# Nanobody replacements against a Clostridium estertheticum VOC domain-containing protein

Target sequence: MSVLESEFIKISTTDLQKTMKFYLNLGFETILKTFDRNANEQVAYLQFKNIIIKSNENLNANEKLGVIDISINTSDIEKTFKNCKNRGYDLSDDEIQDLSFGGTRVKFFSVRGLSEEKIEFYQKL

Starting nanobody, numbered sequentially along the chain: QVQLVQSGGGLVQAGGSLRLSCAASVRTFSDYVMGWYRQAPGKQRELVADITGGGSTNYADSGKGRFTISRDNAKNTVYLQMNRLKPEDTAVYYCHAANVRAYFLHAWGQGTQVTVSS

This is the structural model for those sequences.
């Protein structure tokens, strides 16, 4: 299921300010920060291209959730990797992965988000 | 999300045959390029074979002529038939699935040991 077919990627966090800063450093922008009166929660909407994340602050955000995977196309995988490494993010590997399959070649790497989401950056070659 | 469950493998004498299987938990299996990779101790993981949703195959030289990749789209399963096995084929074999239509989605299987004794 692509992000375009879902209205929002939902991420619960125990620290909304840290989550907002984390995604800002990945190139997202805050398009709205508000208070959800029905859920009694602070909420931020973060956007990068056609990807929109709704992040809510919940002190019990360590509840078991389904696996959240975010795939982000980048035009410069090397620069993206360097920026993530310089910021000390939780990288899945110490180098960019290079994979060929069915006539397609992709470079990629993943970081672990603050709420355990997997964020994978990729560049088709 | 993509989950891959491998079966097959084991110990076989040189000259023997094995068939590896890998079942995928996906809605649209035909969108995935399926592949087999292997990794011997102290070596990098290397391609053995892959197969597109349309059935086009690609083989690494090390197993060309001895190995056959196939897929059964009704069972969401990819197979690797390995014939005339040699001790140098000893490795952990990994199933791989990749889809790049809208987003890069990929997964590895858990790995299956193949040991070929002389």
């Amino acid at each position: 299921m692509s992000v375009l077919e879902s209205e929002f990627i939902k991420i619960s966090t125990t620290d909304l300010q840290k989550t907002m800063k984390f995604y800002l450093n990945l190139g997202f922008e805050t398009i709205l920060k508000t208070f959800d009166r029905n859920a009694n929660e602070q909420v931020a909407y973060l956007q990068f291209k056609n990807i929109i994340i709704k992040s809510n602050e919940n002190l019990n955000a360590n509840e078991k959730l389904g696996v959240i995977d975010i795939s982000i196309n980048t035009s410069d995988i090397e620069k993206t990797f360097k920026n993530c490494k310089n910021r000390g993010y939780d990288l899945s590997d110490d180098e960019i992965q290079d994979l060929s399959f069915g006539g397609t070649r992709v470079k990629f790497f993943s970081v672990r988000g603050l709420s355990e989401e997997k964020i994978e950056f990729y560049q088709k070659l | 999300q993509v989950q891959l469950v491998q079966s097959g493998g084991g110990l076989v004498q040189a000259g023997g045959s094995l068939r590896l299987s890998c079942a995928a938990s996906v809605r649209t299996f035909s969108d995935y390029v399926m592949g087999w990779y292997r990794q011997a101790p102290g070596k990098q993981r290397e391609l053995v074979a892959d197969i597109t949703g349309g059935g086009s195959t690609n083989y690494a030289d090390s197993g060309k002529g001895r190995f056959t990749i196939s897929r059964d789209n009704a069972k969401n399963t990819v197979y690797l038939q390995m014939n005339r096995l040699k001790p140098e084929d000893t490795a952990v074999y990994y199933c791989h699935a990749a889809n790049v239509r809208a987003y890069f989605l990929h997964a590895w299987g858990q790995g299956t040991q193949v040991t070929v004794s002389s």

All structures and binding effects here are computed, and none has been measured.

## Round 1: V33A/H106Q

Is V33A/H106Q a predicted improvement or a regression from the starting design? A regression. In the template, CDR1's Val33 rests against target Phe101 and Gly102, while CDR3's His106 meets target Phe108 and hydrogen-bonds to Glu120. The variant cannot be placed reliably. Trimming the valine or removing the histidine ring could each cost packing.

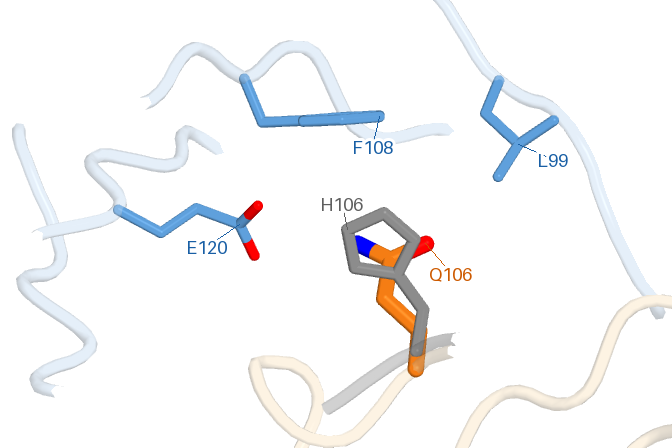
H106Q overlaid on the earlier pose, with the old side chain gray, the new one orange, and target Leu99, Phe108 and Glu120 blue. The close-ups each come from a single predicted structure, whose polar contacts are dashed; the text follows the consensus of the predictions, so the two can differ.

## Round 2: Y103A

Good or bad for predicted binding: Y103A? Good. CDR3's Tyr103 hydrogen-bonds to target Asn50 and leans on Ser71, whereas alanine only grazes target Ser71 and Tyr122. Binder Phe104 also loses contact with target Glu120. These losses do not explain the gain, though the bulky ring may be awkward to accommodate. This variant becomes the template.

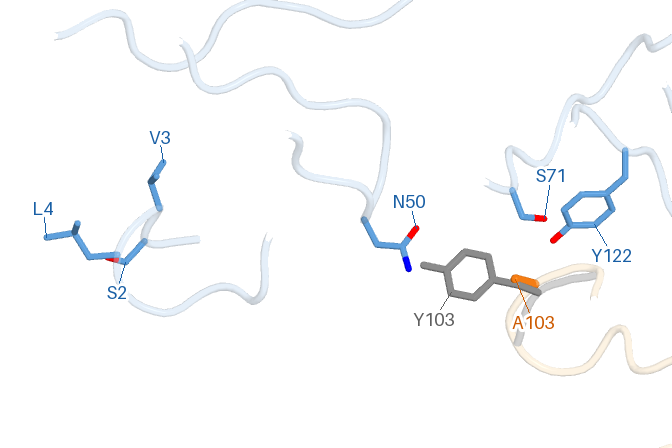
Y103A with target residues including Asn50, Ser71 and Tyr122.

## Round 3: H96Y/F104V

Would I regret ordering H96Y/F104V, going by the predictions? Probably; modelled binding gets much worse. In CDR3, His96 touches target Leu99, and Phe104 lies against target Phe101, Val106, Phe108 and Tyr122 while its backbone hydrogen-bonds to Ser71. No dependable pose emerges for the variant. Valine is likely too small to span that hydrophobic patch, although Tyr96 may share the blame.

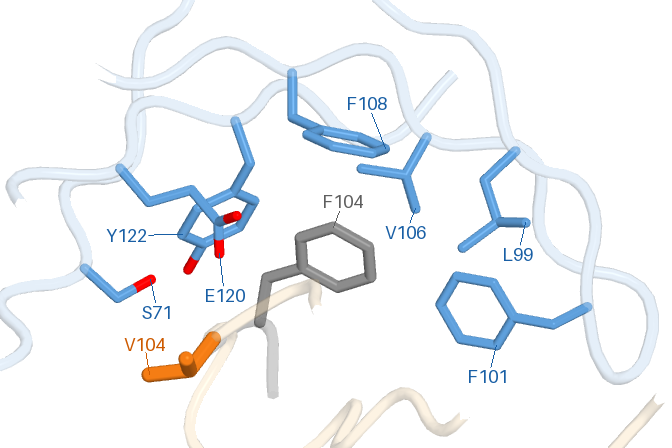
F104V with target residues including Phe101, Val106, Phe108 and Tyr122.

## Round 4: D50E/V100I

Is binding expected to be tighter or looser after D50E/V100I? Tighter. In CDR2, glutamate keeps aspartate's hydrogen bond to the backbone of target Gly102. In CDR3, isoleucine keeps valine's contacts with target Phe101, Tyr122 and Lys124. Binder Phe104 gains target Leu99, while framework Tyr37 loses its bond to the target's Ser100 backbone. Each replacement adds one carbon with the same chemistry, perhaps improving the fit. Both enter the template.

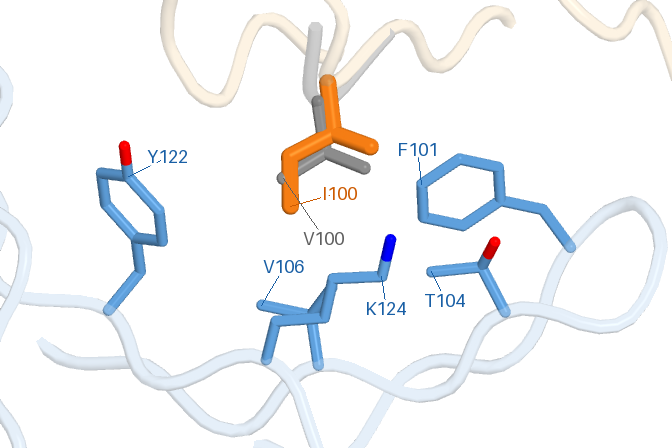
V100I with target Phe101, Thr104, Val106, Tyr122 and Lys124.

## Round 5: N99K/A102P

Does the model make N99K/A102P an improvement or a regression? An improvement. Before and after, these CDR3 positions only brush the target, 99 at its Phe101 and 102 at its Tyr122. Binder Ile100 trades target Phe101 for Thr104, and binder Arg101 comes near the similarly charged target Lys124. The contacts offer no clear explanation; proline might stiffen the loop, but it is not tested alone. Both replacements are kept.

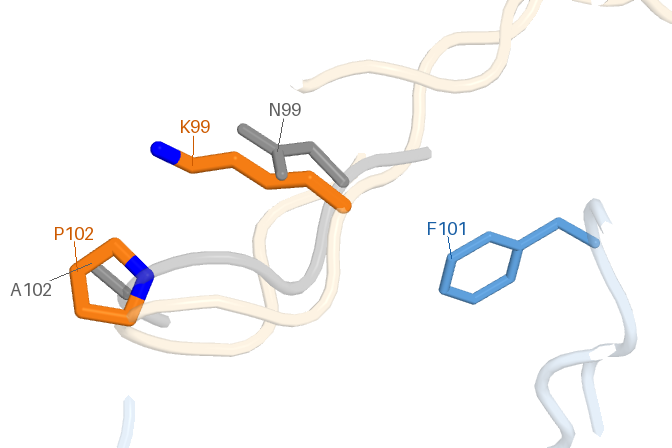
N99K and A102P with target Phe101.

## Round 6: F104R

Is F104R computed to be good or bad for binding? Very bad. The template's Phe104 now contacts target Leu99, Phe101, Val106, Phe108, Glu120 and Tyr122, besides its backbone bond to Ser71. With arginine, the model finds no convincing arrangement. This lone replacement shows that the position matters: a flexible, charged chain probably cannot stand in for a flat ring among mostly nonpolar neighbors.

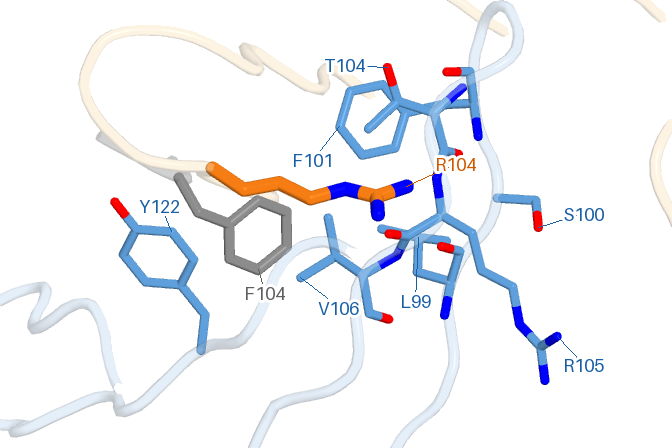
F104R overlaid on the earlier pose, with target residues including Leu99, Phe101, Val106 and Tyr122.

## Round 7: P102V/F104N

Is P102V/F104N an order I'd regret? Probably; predicted binding falls sharply, and the pose becomes uncertain. Binder Pro102 has only a glancing contact with target Tyr122, while Phe104 covers the hydrophobic patch. A small, polar asparagine there is the likelier cause, though losing proline's rigidity could contribute.

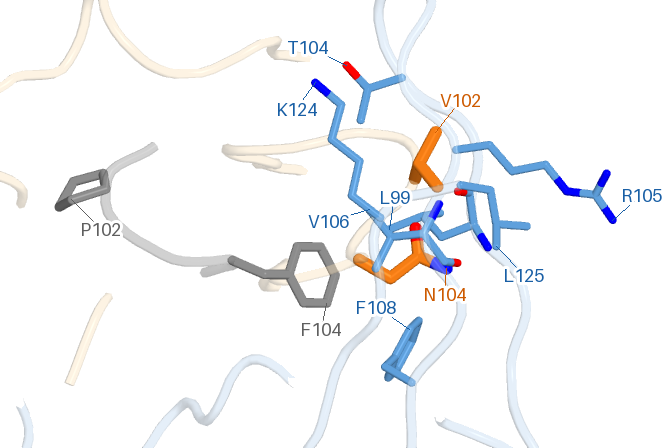
F104N and P102V overlaid on the earlier pose, with target residues including Leu99, Val106 and Phe108.

## Round 8: V33D/F104P

Tighter or looser modelled binding after V33D/F104P? Much looser, with no trustworthy pose. Aspartate puts a charge where binder Val33 meets target Phe101 and Gly102. Proline lacks both the aromatic ring of binder Phe104 and a backbone NH, which may matter for the bond to target Ser71. Either replacement could be damaging.

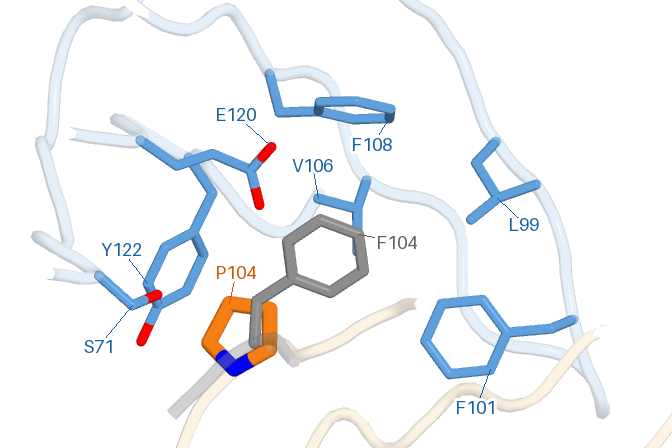
F104P overlaid on the earlier pose, with target residues including Ser71, Phe101, Phe108 and Tyr122.

## Round 9: V33R/E50Q

For predicted binding, does V33R/E50Q improve on the template or regress? It regresses badly. Binder Arg33 still touches target Phe101 and Gly102, and Gln50 retains the Gly102 backbone bond. Elsewhere, binder Ile100 loses target Thr104, and Phe104 loses target Glu120. Arginine's bulk or the more positive charge may unsettle the fit, but the contacts alone hardly explain so large a drop.

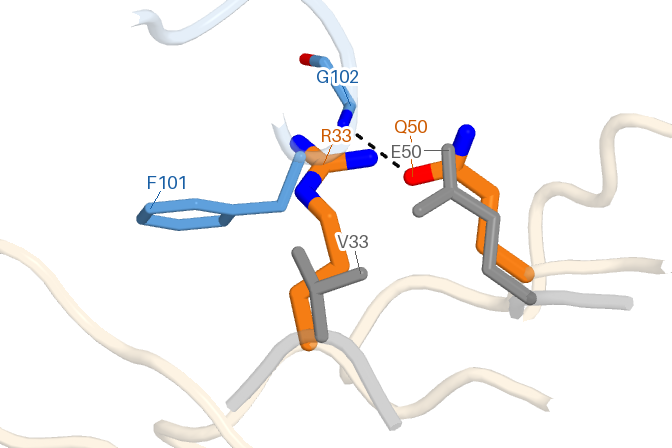
V33R and E50Q with target Phe101 and Gly102.

## Round 10: E50N/F104N

Good or bad, in the model: E50N/F104N? Very bad for binding, and the nanobody's placement is unclear. The template's Glu50 bonds to the backbone of target Gly102, which a shorter, neutral asparagine might do less well. Removing the binder's Phe104 ring could account for the decline by itself, so this says little about position 50.

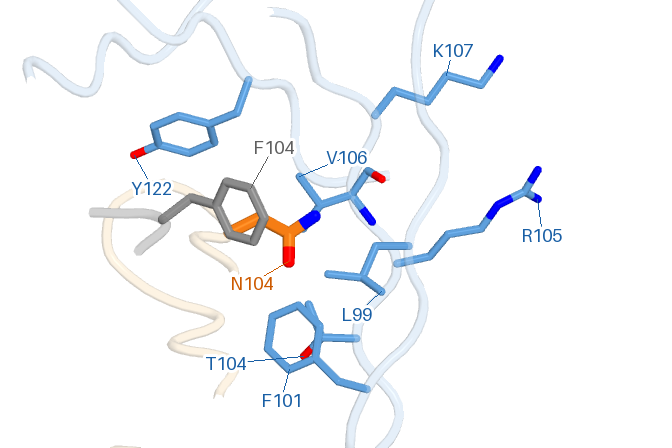
F104N overlaid on the earlier pose, with target residues including Leu99, Phe101, Val106 and Tyr122.

## Round 11: H96I/A98L

Would I be sorry to order H96I/A98L? Probably; binding is predicted to worsen. Binder Ile96 keeps histidine's contact with target Leu99 and adds Phe101, which Leu98 touches just as alanine does. Framework Tyr37 and Leu47 also reach target Phe101, and Tyr37 regains its backbone bond to target Ser100. However, binder Ile100 and Arg101 lose their proximity to target Lys124, and Phe104 loses target Leu99. Extra bulk around target Phe101 may displace the rest of CDR3.

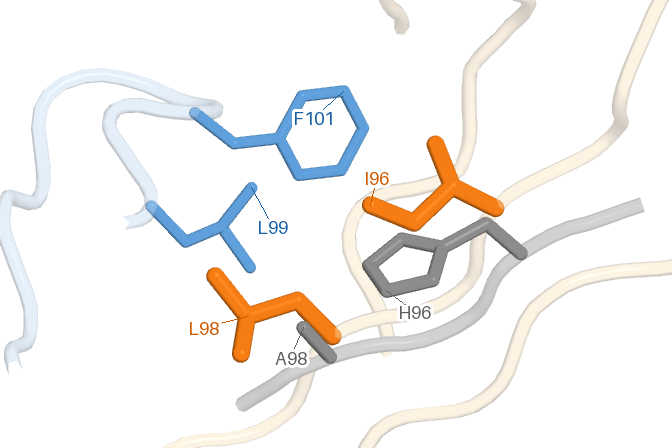
H96I and A98L with target Leu99 and Phe101.

## Round 12: V33W

Does V33W tighten or loosen computed binding? It loosens it. Binder Trp33 touches the same target residues as valine, Phe101 and Gly102, so its large ring brings no new partner. The contacts do not reveal the cause, but the site may simply suit a compact side chain.

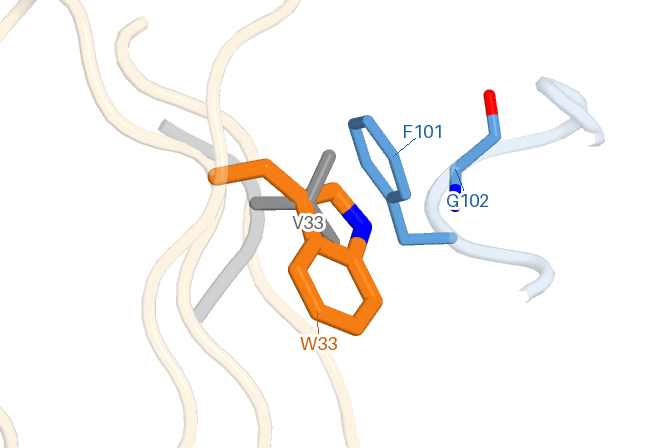
V33W with target Phe101 and Gly102.

## Round 13: H96L/L105I

Is H96L/L105I an improvement or a regression in expected binding? An improvement. Binder Leu96 preserves histidine's contact with target Leu99, and Tyr37 recovers its bond to the target's Ser100 backbone. In CDR3, Leu105 only skims target Ser71, and isoleucine has no consistent partner. Pairing two leucines plausibly helps, although Ile105 could act through loop shape. Both replacements join the template.

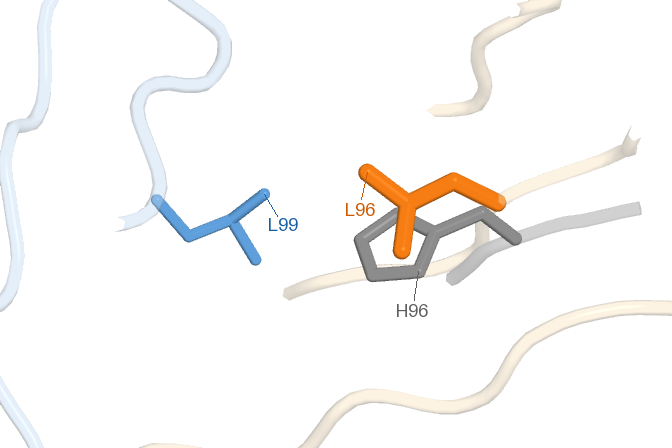
H96L with target Leu99.

## Round 14: L96A/A98Y

Is the forecast for L96A/A98Y good or bad? Very bad: predicted binding drops steeply and no reliable pose remains. Alanine shortens the binder side chain that reaches target Leu99, while tyrosine adds a ring where binder Ala98 already meets target Phe101. A gap at the first site, crowding at the second, or both could be responsible.

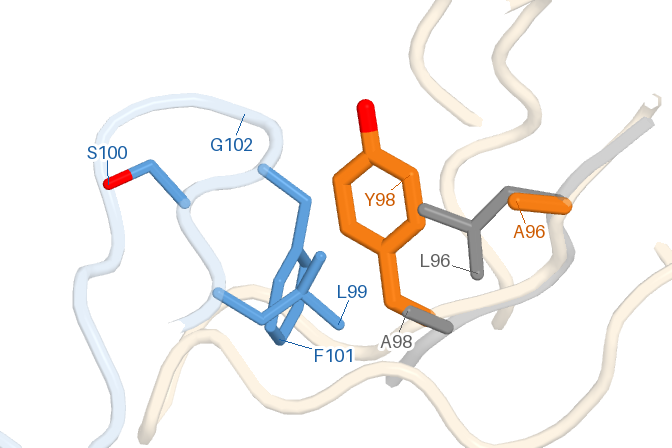
A98Y and L96A overlaid on the earlier pose, with target Leu99, Ser100, Phe101 and Gly102.

## Round 15: E50I/F104I

Would ordering E50I/F104I be cause for regret? Probably; modelled binding is far weaker and the pose is unresolved. The template's Glu50 lies against target Phe101 and bonds to the Gly102 backbone, a bond isoleucine's side chain cannot make. At binder position 104, isoleucine is hydrophobic but lacks the ring's breadth. Shape may therefore matter too, though the two effects cannot be separated.

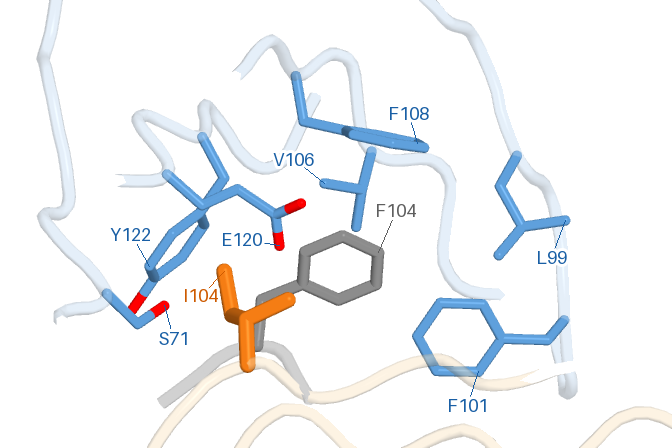
F104I overlaid on the earlier pose, with target residues including Phe101, Val106, Phe108 and Tyr122.

## What the target wants

The best design is the round 13 template, carrying D50E/H96L/N99K/V100I/A102P/Y103A/L105I. It has a confidently modelled interface and is predicted to bind far better than the start.

Its sequence: QVQLVQSGGGLVQAGGSLRLSCAASVRTFSDYVMGWYRQAPGKQRELVAEITGGGSTNYADSGKGRFTISRDNAKNTVYLQMNRLKPEDTAVYYCLAAKIRPAFIHAWGQGTQVTVSS

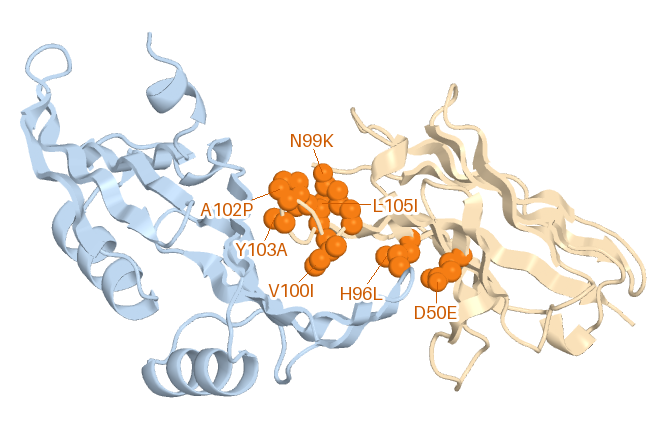
The final complex, with the target pale blue, the binder pale orange and side chains that differ from the start as orange spheres.

Above all, the predictions favor keeping binder Phe104, with its ring against the target's Leu99, Phe101, Val106, Phe108, Glu120 and Tyr122 and its backbone bonded to Ser71. Every variant replacing it fares far worse, though only arginine is tested alone.

Around that anchor, they favor modest nonpolar binder side chains: Val33 and Ala98 against target Phe101, Leu96 against target Leu99, and Ile100 against target Thr104, Tyr122 and Lys124. The favored design also has hydrogen bonds from binder Glu50 to the target's Gly102 backbone, Tyr37 to its Ser100 backbone, and His106 to its Glu120. Alanine is preferred to tyrosine at binder position 103, while Lys99, Pro102 and Ile105 make little contact and have unproven individual value.

The predictions argue against bulk or charge at binder position 33, larger residues at 98, and any loss of the ring at 104. Much of this evidence comes from paired replacements, so it supports the combination more firmly than each part.